# Changes to a minibinder against GrlR

The target was GrlR, a type III secretion system negative regulator from Burkholderiaceae, possibly represented here by a single domain.

Target sequence: MAKDGFYKVDFGALIQGAGGIVVIEGGKIRGGDDQYLYSGTASTQGNSISAELRVAAYAATAESVFGTRGGAFNLVLQGDLVGDGFVVTGKSPTGAGPDIVVRATRIAELTL

Starting binder sequence: SEWFDSLSKDQQYMVKLSREIAEIKDPEEKEKKKEELFKIIMKLAKKKGMELDEKQLRKMIDQKYKGDPFFAFLFGPLLRALAAN

Structure prediction before any mutation:
């Protein structure tokens, strides 16, 4: 199991720029940013980590400045533990386009 | 808006294009505008010292305007970074 804690997460493909905070507790992932919620699970085997994540918009006007409409999608992610965090990659839901990379840094224990 | 008015002409054009393309019905006009968006993104990225993979950027633009929420999630941060001063 990944260590329980608060994590800063960064998502990217061409550049890193999306991301927010997640709580991981007992392998369950819950979190979000200013426009999206994240929900899922993570499991570990040795130094490897895999995760399944649902990402869904919650803001009524998510990214309307750039003509973007919010929505929801799933990610299947695979990678490695790095220190107290992890780096995982996955394909888009359709397999098209660049892979997504998620970098997570553990920033606090659950008890603040 | 004060934010939009503070942008350079190139940045303003990028923002306007990104909003216009979604409403274009004619496939030929839509592809032409997507190419214009690709070019302005590459120009702004070069000015900021960013190196973007051209093939991957074209794929991202194409998939975004097909309505794929995954690419919508990724595209916003890219444009926001390019619209920063």
């Amino acid at each position: 199991m990944a260590k329980d804690g608060f994590y800063k997460v960064d998502f990217g493909a061409l550049i890193q720029g999306a991301g927010g905070i997640v709580v991981i507790e007992g392998g369950k992932i819950r979190g979000g940013d200013d426009q999206y919620l994240y929900s899922g699970t993570a499991s570990t085997q040795g130094n490897s980590i895999s995760a399944e994540l649902r990402v869904a918009a919650y803001a009524a006007t998510a990214e309307s400045v750039f003509g973007t409409r919010g929505g929801a999608f799933n990610l299947v992610l695979q990678g490695d533990l790095v220190g107290d965090g992890f780096v995982v990659t996955g394909k888009s839901p359709t397999g098209a386009g660049p892979d997504i990379v998620v970098r997570a840094t553990r920033i606090a224990e659950l008890t603040l | 808006s004060e934010w939009f008015d503070s942008l350079s002409k190139d940045q303003q054009y990028m923002v306007k294009l990104s909003r216009e393309i979604a409403e274009i019905k004619d496939p030929e006009e839509k592809e032409k505008k997507k190419e214009e968006l690709f070019k302005i993104i590459m120009k702004l990225a070069k000015k900021k010292g960013m190196e973007l993979d051209e093939k991957q950027l074209r794929k991202m633009i194409d998939q975004k305007y097909k309505g794929d929420p995954f690419f919508a999630f990724l595209f916003g941060p890219l444009l926001r970074a390019l619209a920063a001063n």

All structures and all shifts in binding described here were computed, not measured.

## Pro77Arg/Arg80Leu

Pro77Arg/Arg80Leu, in the binder's helix 5, left predicted affinity about the same as in the starting design, which served as the template. Arg77 formed a salt bridge with target Asp33 and hydrogen bonds with target Ala18 and Gln35. Leu80 kept contact with target Phe66 but could not replace the old salt bridge to target Glu63. Gain and loss may have cancelled.

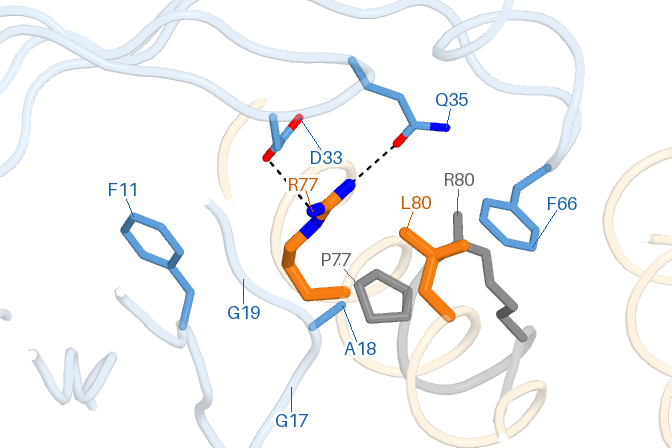
Pro77Arg/Arg80Leu near target Ala18, Asp33, Gln35 and Phe66, with old side chains gray, new ones orange and target residues blue. Dashes in these pictures mark polar contacts in a single prediction; the text follows the consensus of the predictions, so the two can differ.

## Ser18Thr/Gln63Met

With Ser18Thr/Gln63Met, predicted affinity hardly moved. In helix 2, Thr18 retained a hydroxyl and, like serine, hydrogen-bonded to the backbone of target Phe66. In helix 4, Met63 left target Ala96 and only grazed target Thr94, so its hydrophobic side chain found little to cover.

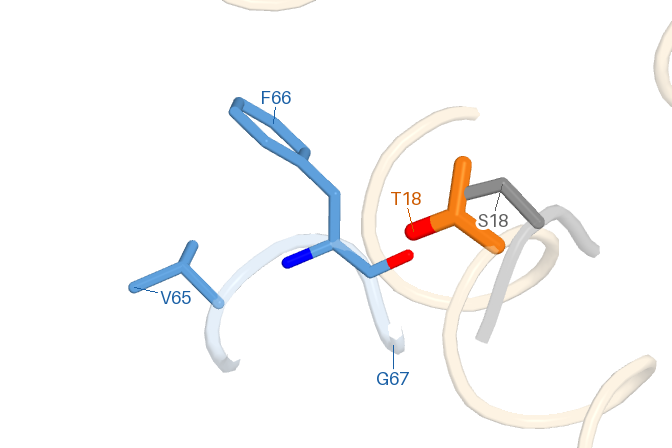
Ser18Thr beside target Val65, Phe66 and Gly67.

## Val15Leu/Ser18Ala/Tyr65Phe/Pro77Lys

Val15Leu/Ser18Ala/Tyr65Phe/Pro77Lys also brought no clear shift in predicted affinity. Leu15 stayed against target Phe66, Ala18 lost serine's hydrogen bond, and binder position 65 remained off the interface. Lys77 traded contact with target Gly17 and Ala18 for a salt bridge to target Asp33. Such bridges often add little near water, which already stabilizes both charges.

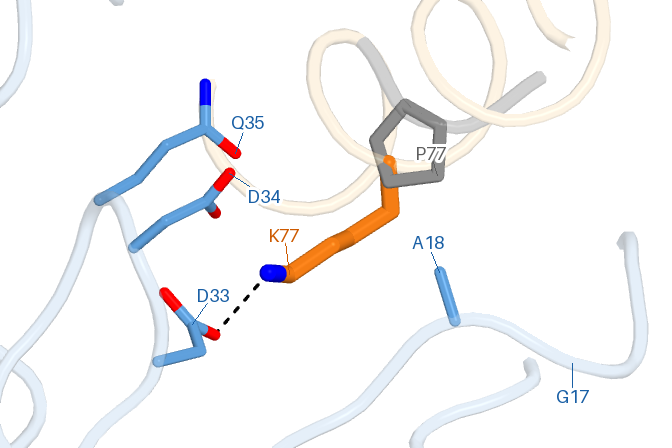
Pro77Lys near target Gly17, Ala18 and Asp33.

## Arg19Tyr/Phe73Met/Leu78Phe/Arg80Met

For Arg19Tyr/Phe73Met/Leu78Phe/Arg80Met, predicted affinity was lower. The binder's Phe73 had filled a hydrophobic pocket lined by target Phe11, Ala18, Tyr36, Val55 and Phe73; the slimmer methionine no longer reached Ala18 or Val55. Met80 gave up the salt bridge, while Phe78 still met target Ile15. Tyr19 gained hydrogen bonds to the target backbone from Ser64 to Phe66, but poorer pocket filling may have outweighed them.

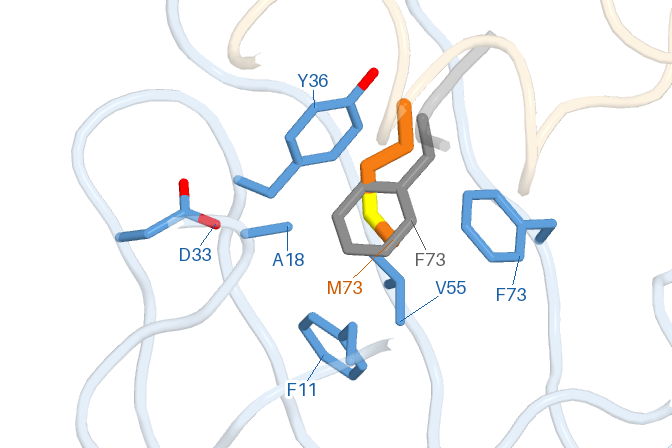
Phe73Met among target Phe11, Tyr36, Val55 and Phe73.

## Arg19Met/Gln56Leu/Phe73Val/Leu79Met

Arg19Met/Gln56Leu/Phe73Val/Leu79Met gave far lower predicted affinity. The binder could not be placed reliably, so its new contacts were unknown. Previously, Arg19 and Leu79 had touched target Phe66, and Gln56 had touched target Leu14 and Pro98. Valine is much too short to replace a ring in the pocket, making Phe73Val a plausible but unproven cause.

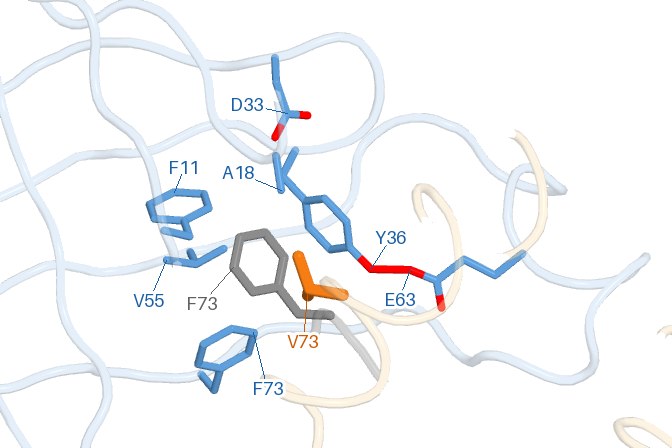
Phe73Val with target Phe11, Tyr36, Val55 and Phe73.

## Met50Leu/Pro69Arg

Met50Leu/Pro69Arg produced higher predicted affinity and became the template. In a binder loop, Met50 had made no lasting target contact, whereas Leu50 settled against target Ile15, a good match for a branched hydrophobic side chain. In helix 5, Arg69 kept proline's contact with target Phe73 and added target Gly71, without forming a salt bridge. Either change could have contributed.

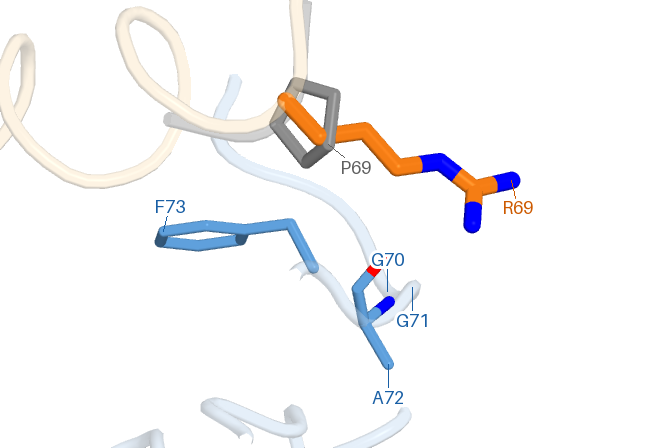
Pro69Arg beside target Gly71 and Phe73.

## Tyr65Ala/Ala72Asn

After Tyr65Ala/Ala72Asn, predicted affinity was much lower than the template's. Asn72 rested against target Thr68, which alanine had only brushed, and binder position 65 had no steady target contact before or after. These contacts did not explain the drop. Since phenylalanine had been tolerated at 65, a ring there may support the binder's own fold.

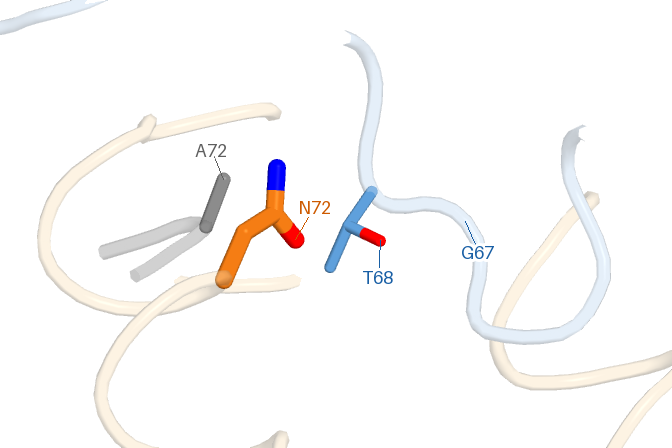
Ala72Asn near target Gly67 and Thr68.

## Ser18Tyr/Lys64Asn

The candidate with Ser18Tyr/Lys64Asn had lower predicted affinity. Tyr18 made fuller contact with target Phe66 than serine had in this template. However, the shorter Asn64 lost lysine's hydrogen bond to the backbone of target Gly67 and scarcely reached target Arg69. The lost bond or the added bulk at 18 could have been responsible.

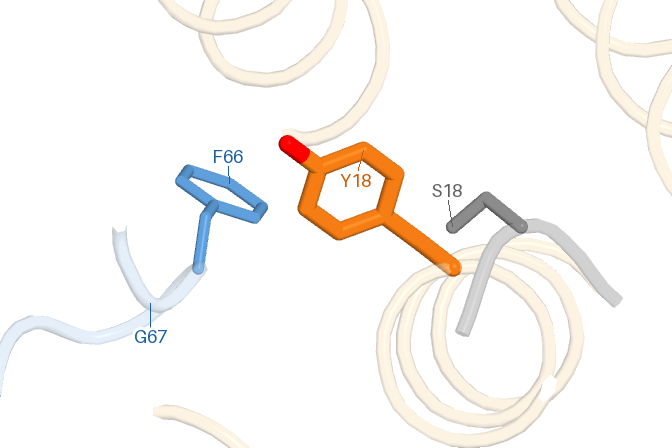
Ser18Tyr next to target Phe66 and Gly67.

## Glu23Phe/Phe71Met/Ala72Gly/Leu82Tyr

Glu23Phe/Phe71Met/Ala72Gly/Leu82Tyr sent predicted affinity far lower, leaving no trustworthy model of the complex. The binder's Phe71 had lain across the target loop at Ser92, Ala96, Gly97 and Pro98, and Leu82 against target Ile15; Glu23 and Ala72 had been peripheral. Losing the flat ring and putting flexible glycine into helix 5 were both possible causes.

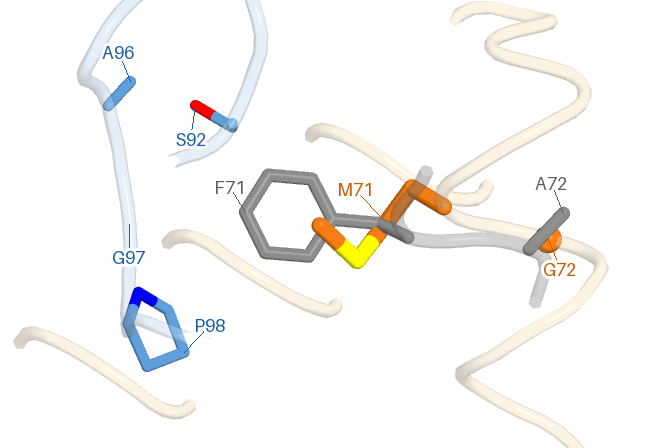
Phe71Met/Ala72Gly, laid onto the earlier design's pose, near target Ser92, Ala96, Gly97 and Pro98.

## Ala22Gly/Lys59Phe/Phe70Tyr/Ala72Asn

With Ala22Gly/Lys59Phe/Phe70Tyr/Ala72Asn, predicted affinity was higher, and all four changes passed into the template. Phe59 in helix 4 covered target Ala96 as well as Gly97, small residues that let a ring approach closely. Tyr70 kept phenylalanine's contacts, including target Phe73, Leu75 and Pro93, and added a hydrogen bond to the backbone of target Ile100. Asn72 hydrogen-bonded to target Tyr36 and the backbone of target Arg69, while Gly22 stayed off the interface.

No change was isolated, but the presence of Asn72 here suggested that Tyr65Ala had caused the earlier drop.

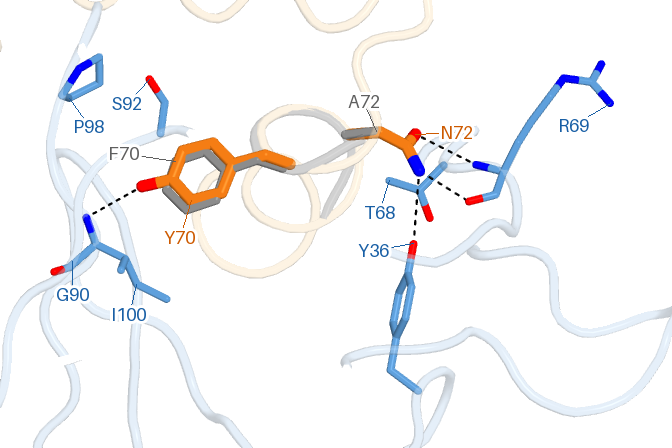
Phe70Tyr/Ala72Asn near target Tyr36, Thr68, Arg69 and Ile100.

## Arg69Pro/Gly76Ser

Predicted affinity for Arg69Pro/Gly76Ser roughly matched the new template's. Pro69 kept contact with target Gly71 but lost target Phe73. Where glycine had made little contact, Ser76 hydrogen-bonded to target Gln35 and Thr68, although binder Asn72 lost its bond to target Tyr36. Arginine at binder position 69 appeared dispensable, hinting that Leu50 had mattered more when the two arrived together.

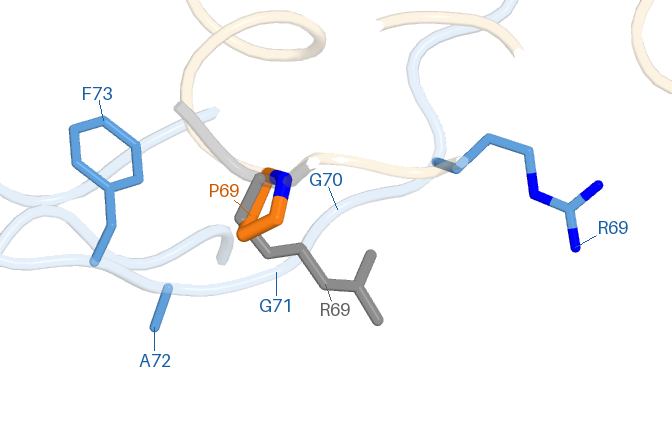
Arg69Pro beside target Gly71 and Phe73.

## Arg69Pro/Tyr70Phe/Phe75Met/Leu79Val

Arg69Pro/Tyr70Phe/Phe75Met/Leu79Val left predicted affinity essentially unchanged. Pro69 touched target Phe73, Val79 still reached target Phe66, and Met75 lost only a faint contact with target Thr68. Phe70 gave up the hydrogen bond to target Ile100 and the contact with target Leu75 but otherwise sat as before, suggesting that the ring counted for more than the hydroxyl.

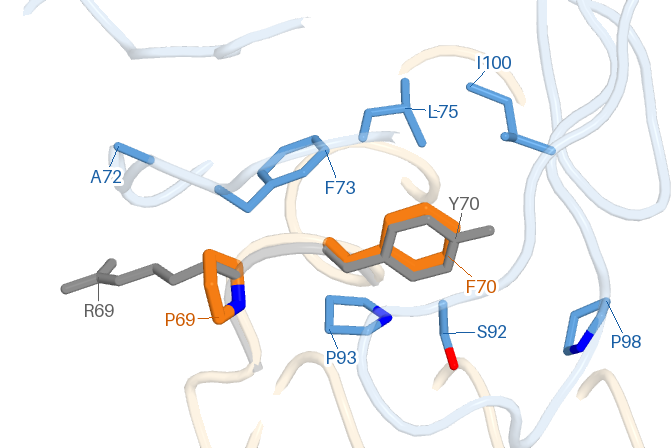
Tyr70Phe/Arg69Pro near target Phe73, Leu75, Pro93 and Ile100.

## Phe71Leu/Leu74Ile

For Phe71Leu/Leu74Ile, predicted affinity was far lower. Leu71 lost target Ser92 and Gly97 and only skimmed Pro98. Ile74 shifted from target Gly12 and Ile100 to Ala13 and Pro98. Both replacements were hydrophobic, so shape probably mattered: leucine lacks a broad, flat face, and isoleucine branches closer to the helix backbone.

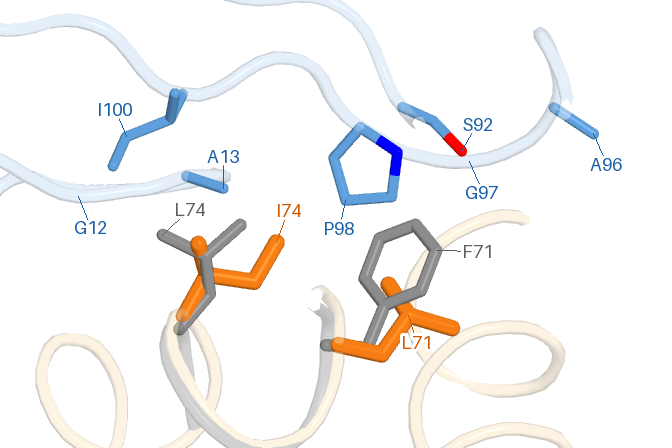
Phe71Leu/Leu74Ile near target Gly12, Ala13, Ser92, Pro98 and Ile100.

## Leu50Ile/Leu52Lys

Leu50Ile/Leu52Lys resulted in much lower predicted affinity. Both loop leucines had rested against target Ile15. Ile50 now hardly reached it, and Lys52 turned to target Leu14, touching it and hydrogen-bonding to its backbone. That bond was probably poor compensation for uncovering Ile15 and bringing a charge to a hydrophobic patch.

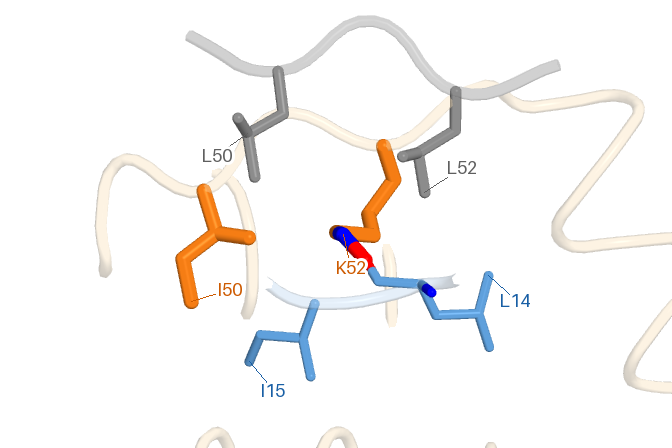
Leu50Ile/Leu52Lys beside target Leu14 and Ile15.

## Leu50Met/Phe59Lys/Arg69Pro/Tyr70Phe

Leu50Met/Phe59Lys/Arg69Pro/Tyr70Phe restored four starting residues, and predicted affinity was far lower. Met50 still touched target Ile15, but Lys59 lost target Ala96, Pro69 lost target Phe73, and Phe70 lost its hydrogen bond. Because the changes at 69 and 70 had been tolerated together before, the result pointed to Leu50, Phe59 or both as important.

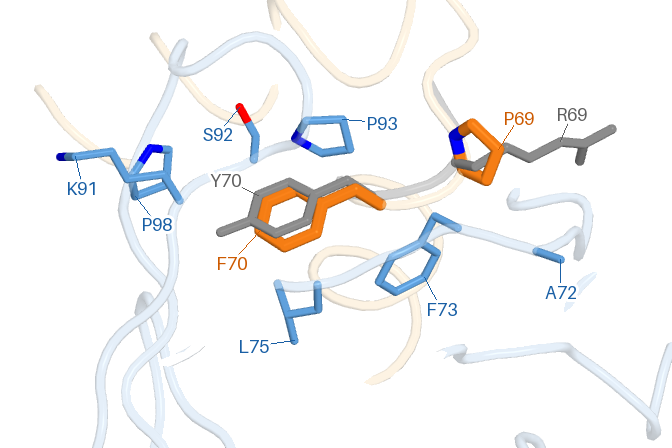
Tyr70Phe/Arg69Pro with target Phe73, Leu75, Ser92 and Pro93.

## Leu57Met/Phe59Trp

With Leu57Met/Phe59Trp in helix 4, predicted affinity fell far below the template's. Met57 largely withdrew from target Leu14. Trp59 kept target Ala96 and Gly97 and added Pro98, but elsewhere binder Leu52 lost target Ile15. The larger ring may have disturbed the fit, or methionine may have covered the hydrophobic loop less well.

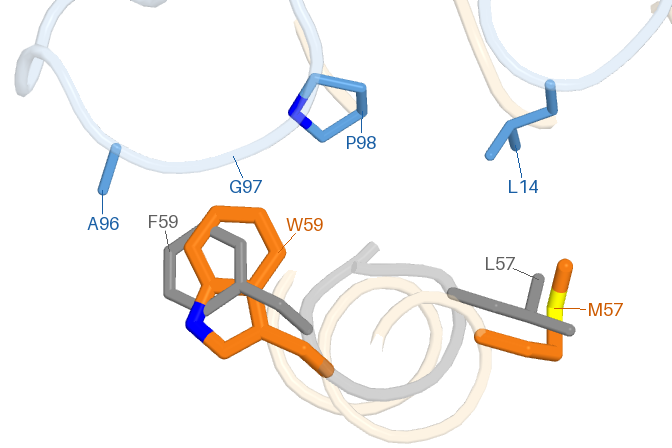
Leu57Met/Phe59Trp near target Leu14, Ala96, Gly97 and Pro98.

## Ser18Gln/Pro77Asn

Ser18Gln/Pro77Asn gave higher predicted affinity and became the template. The longer Gln18 stayed against target Phe66 while moving its hydrogen bond from that residue's backbone to target Val65's. Asn77 touched target Ala18, where proline had met target Phe11, and binder Leu52 and Met60 gained contact with target Leu14. Removing proline may have eased helix 5, but arginine and lysine there had brought no gain in earlier combinations, so the cause remained uncertain.

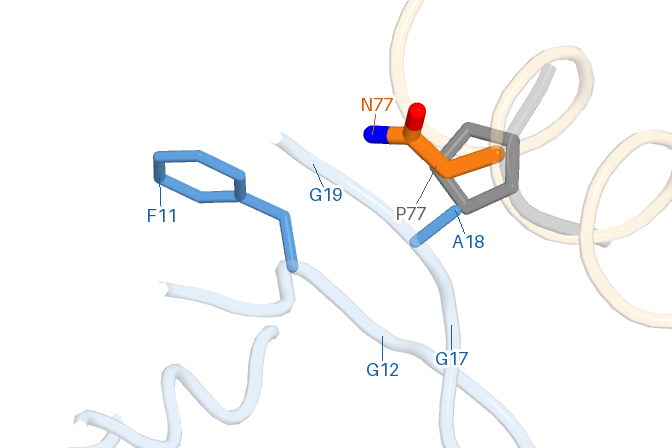
Pro77Asn near target Phe11, Gly17 and Ala18.

## The overall best design

The best design carried Ser18Gln/Ala22Gly/Met50Leu/Lys59Phe/Pro69Arg/Phe70Tyr/Ala72Asn/Pro77Asn. Its predicted affinity was far higher than the starting design's, and its interface was modelled with confidence.

Final binder sequence: SEWFDSLSKDQQYMVKLQREIGEIKDPEEKEKKKEELFKIIMKLAKKKGLELDEKQLRFMIDQKYKGDRYFNFLFGNLLRALAAN

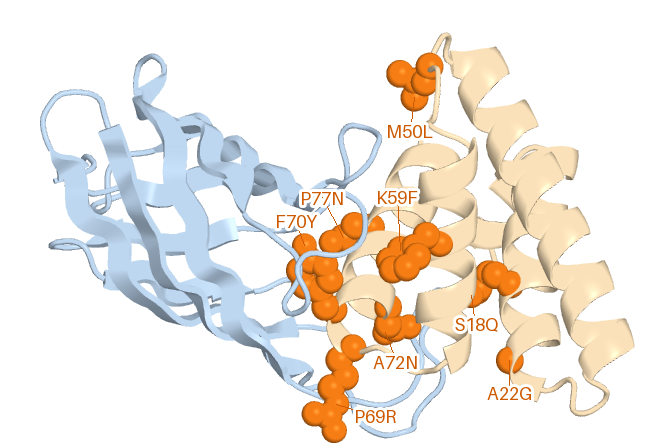
The whole final complex, with the target pale blue, the binder pale orange and side chains that differ from the start shown as orange spheres.

## What the predictions favored against GrlR

The predictions favored well-fitted aromatic rings on the binder: Phe73 in the pocket around target Phe11, Tyr36 and Val55; tyrosine or phenylalanine at 70 against target Phe73 and Pro93; and Phe71 and Phe59 along the target loop from Ser92 to Pro98. They also favored binder leucines at 50, 52 and 57 around target Leu14 and Ile15, and at 74 against target Ile100.

At the edges, the best design held target Val65 and Phe66 with hydrophobic contacts and with backbone hydrogen bonds from binder Gln18 and Lys64, and placed a neutral Asn77 beside target Ala18. Binder position 69 accepted arginine or proline, and positive charges at 77 showed no clear benefit.

Although changes were always tested in groups, the predictions argued against shrinking the binder's rings at 71 and 73, enlarging the one at 59, or replacing the leucines around target Leu14 and Ile15, especially with a charged residue. They also favored keeping a ring at binder position 65, even though it made no steady contact with the target.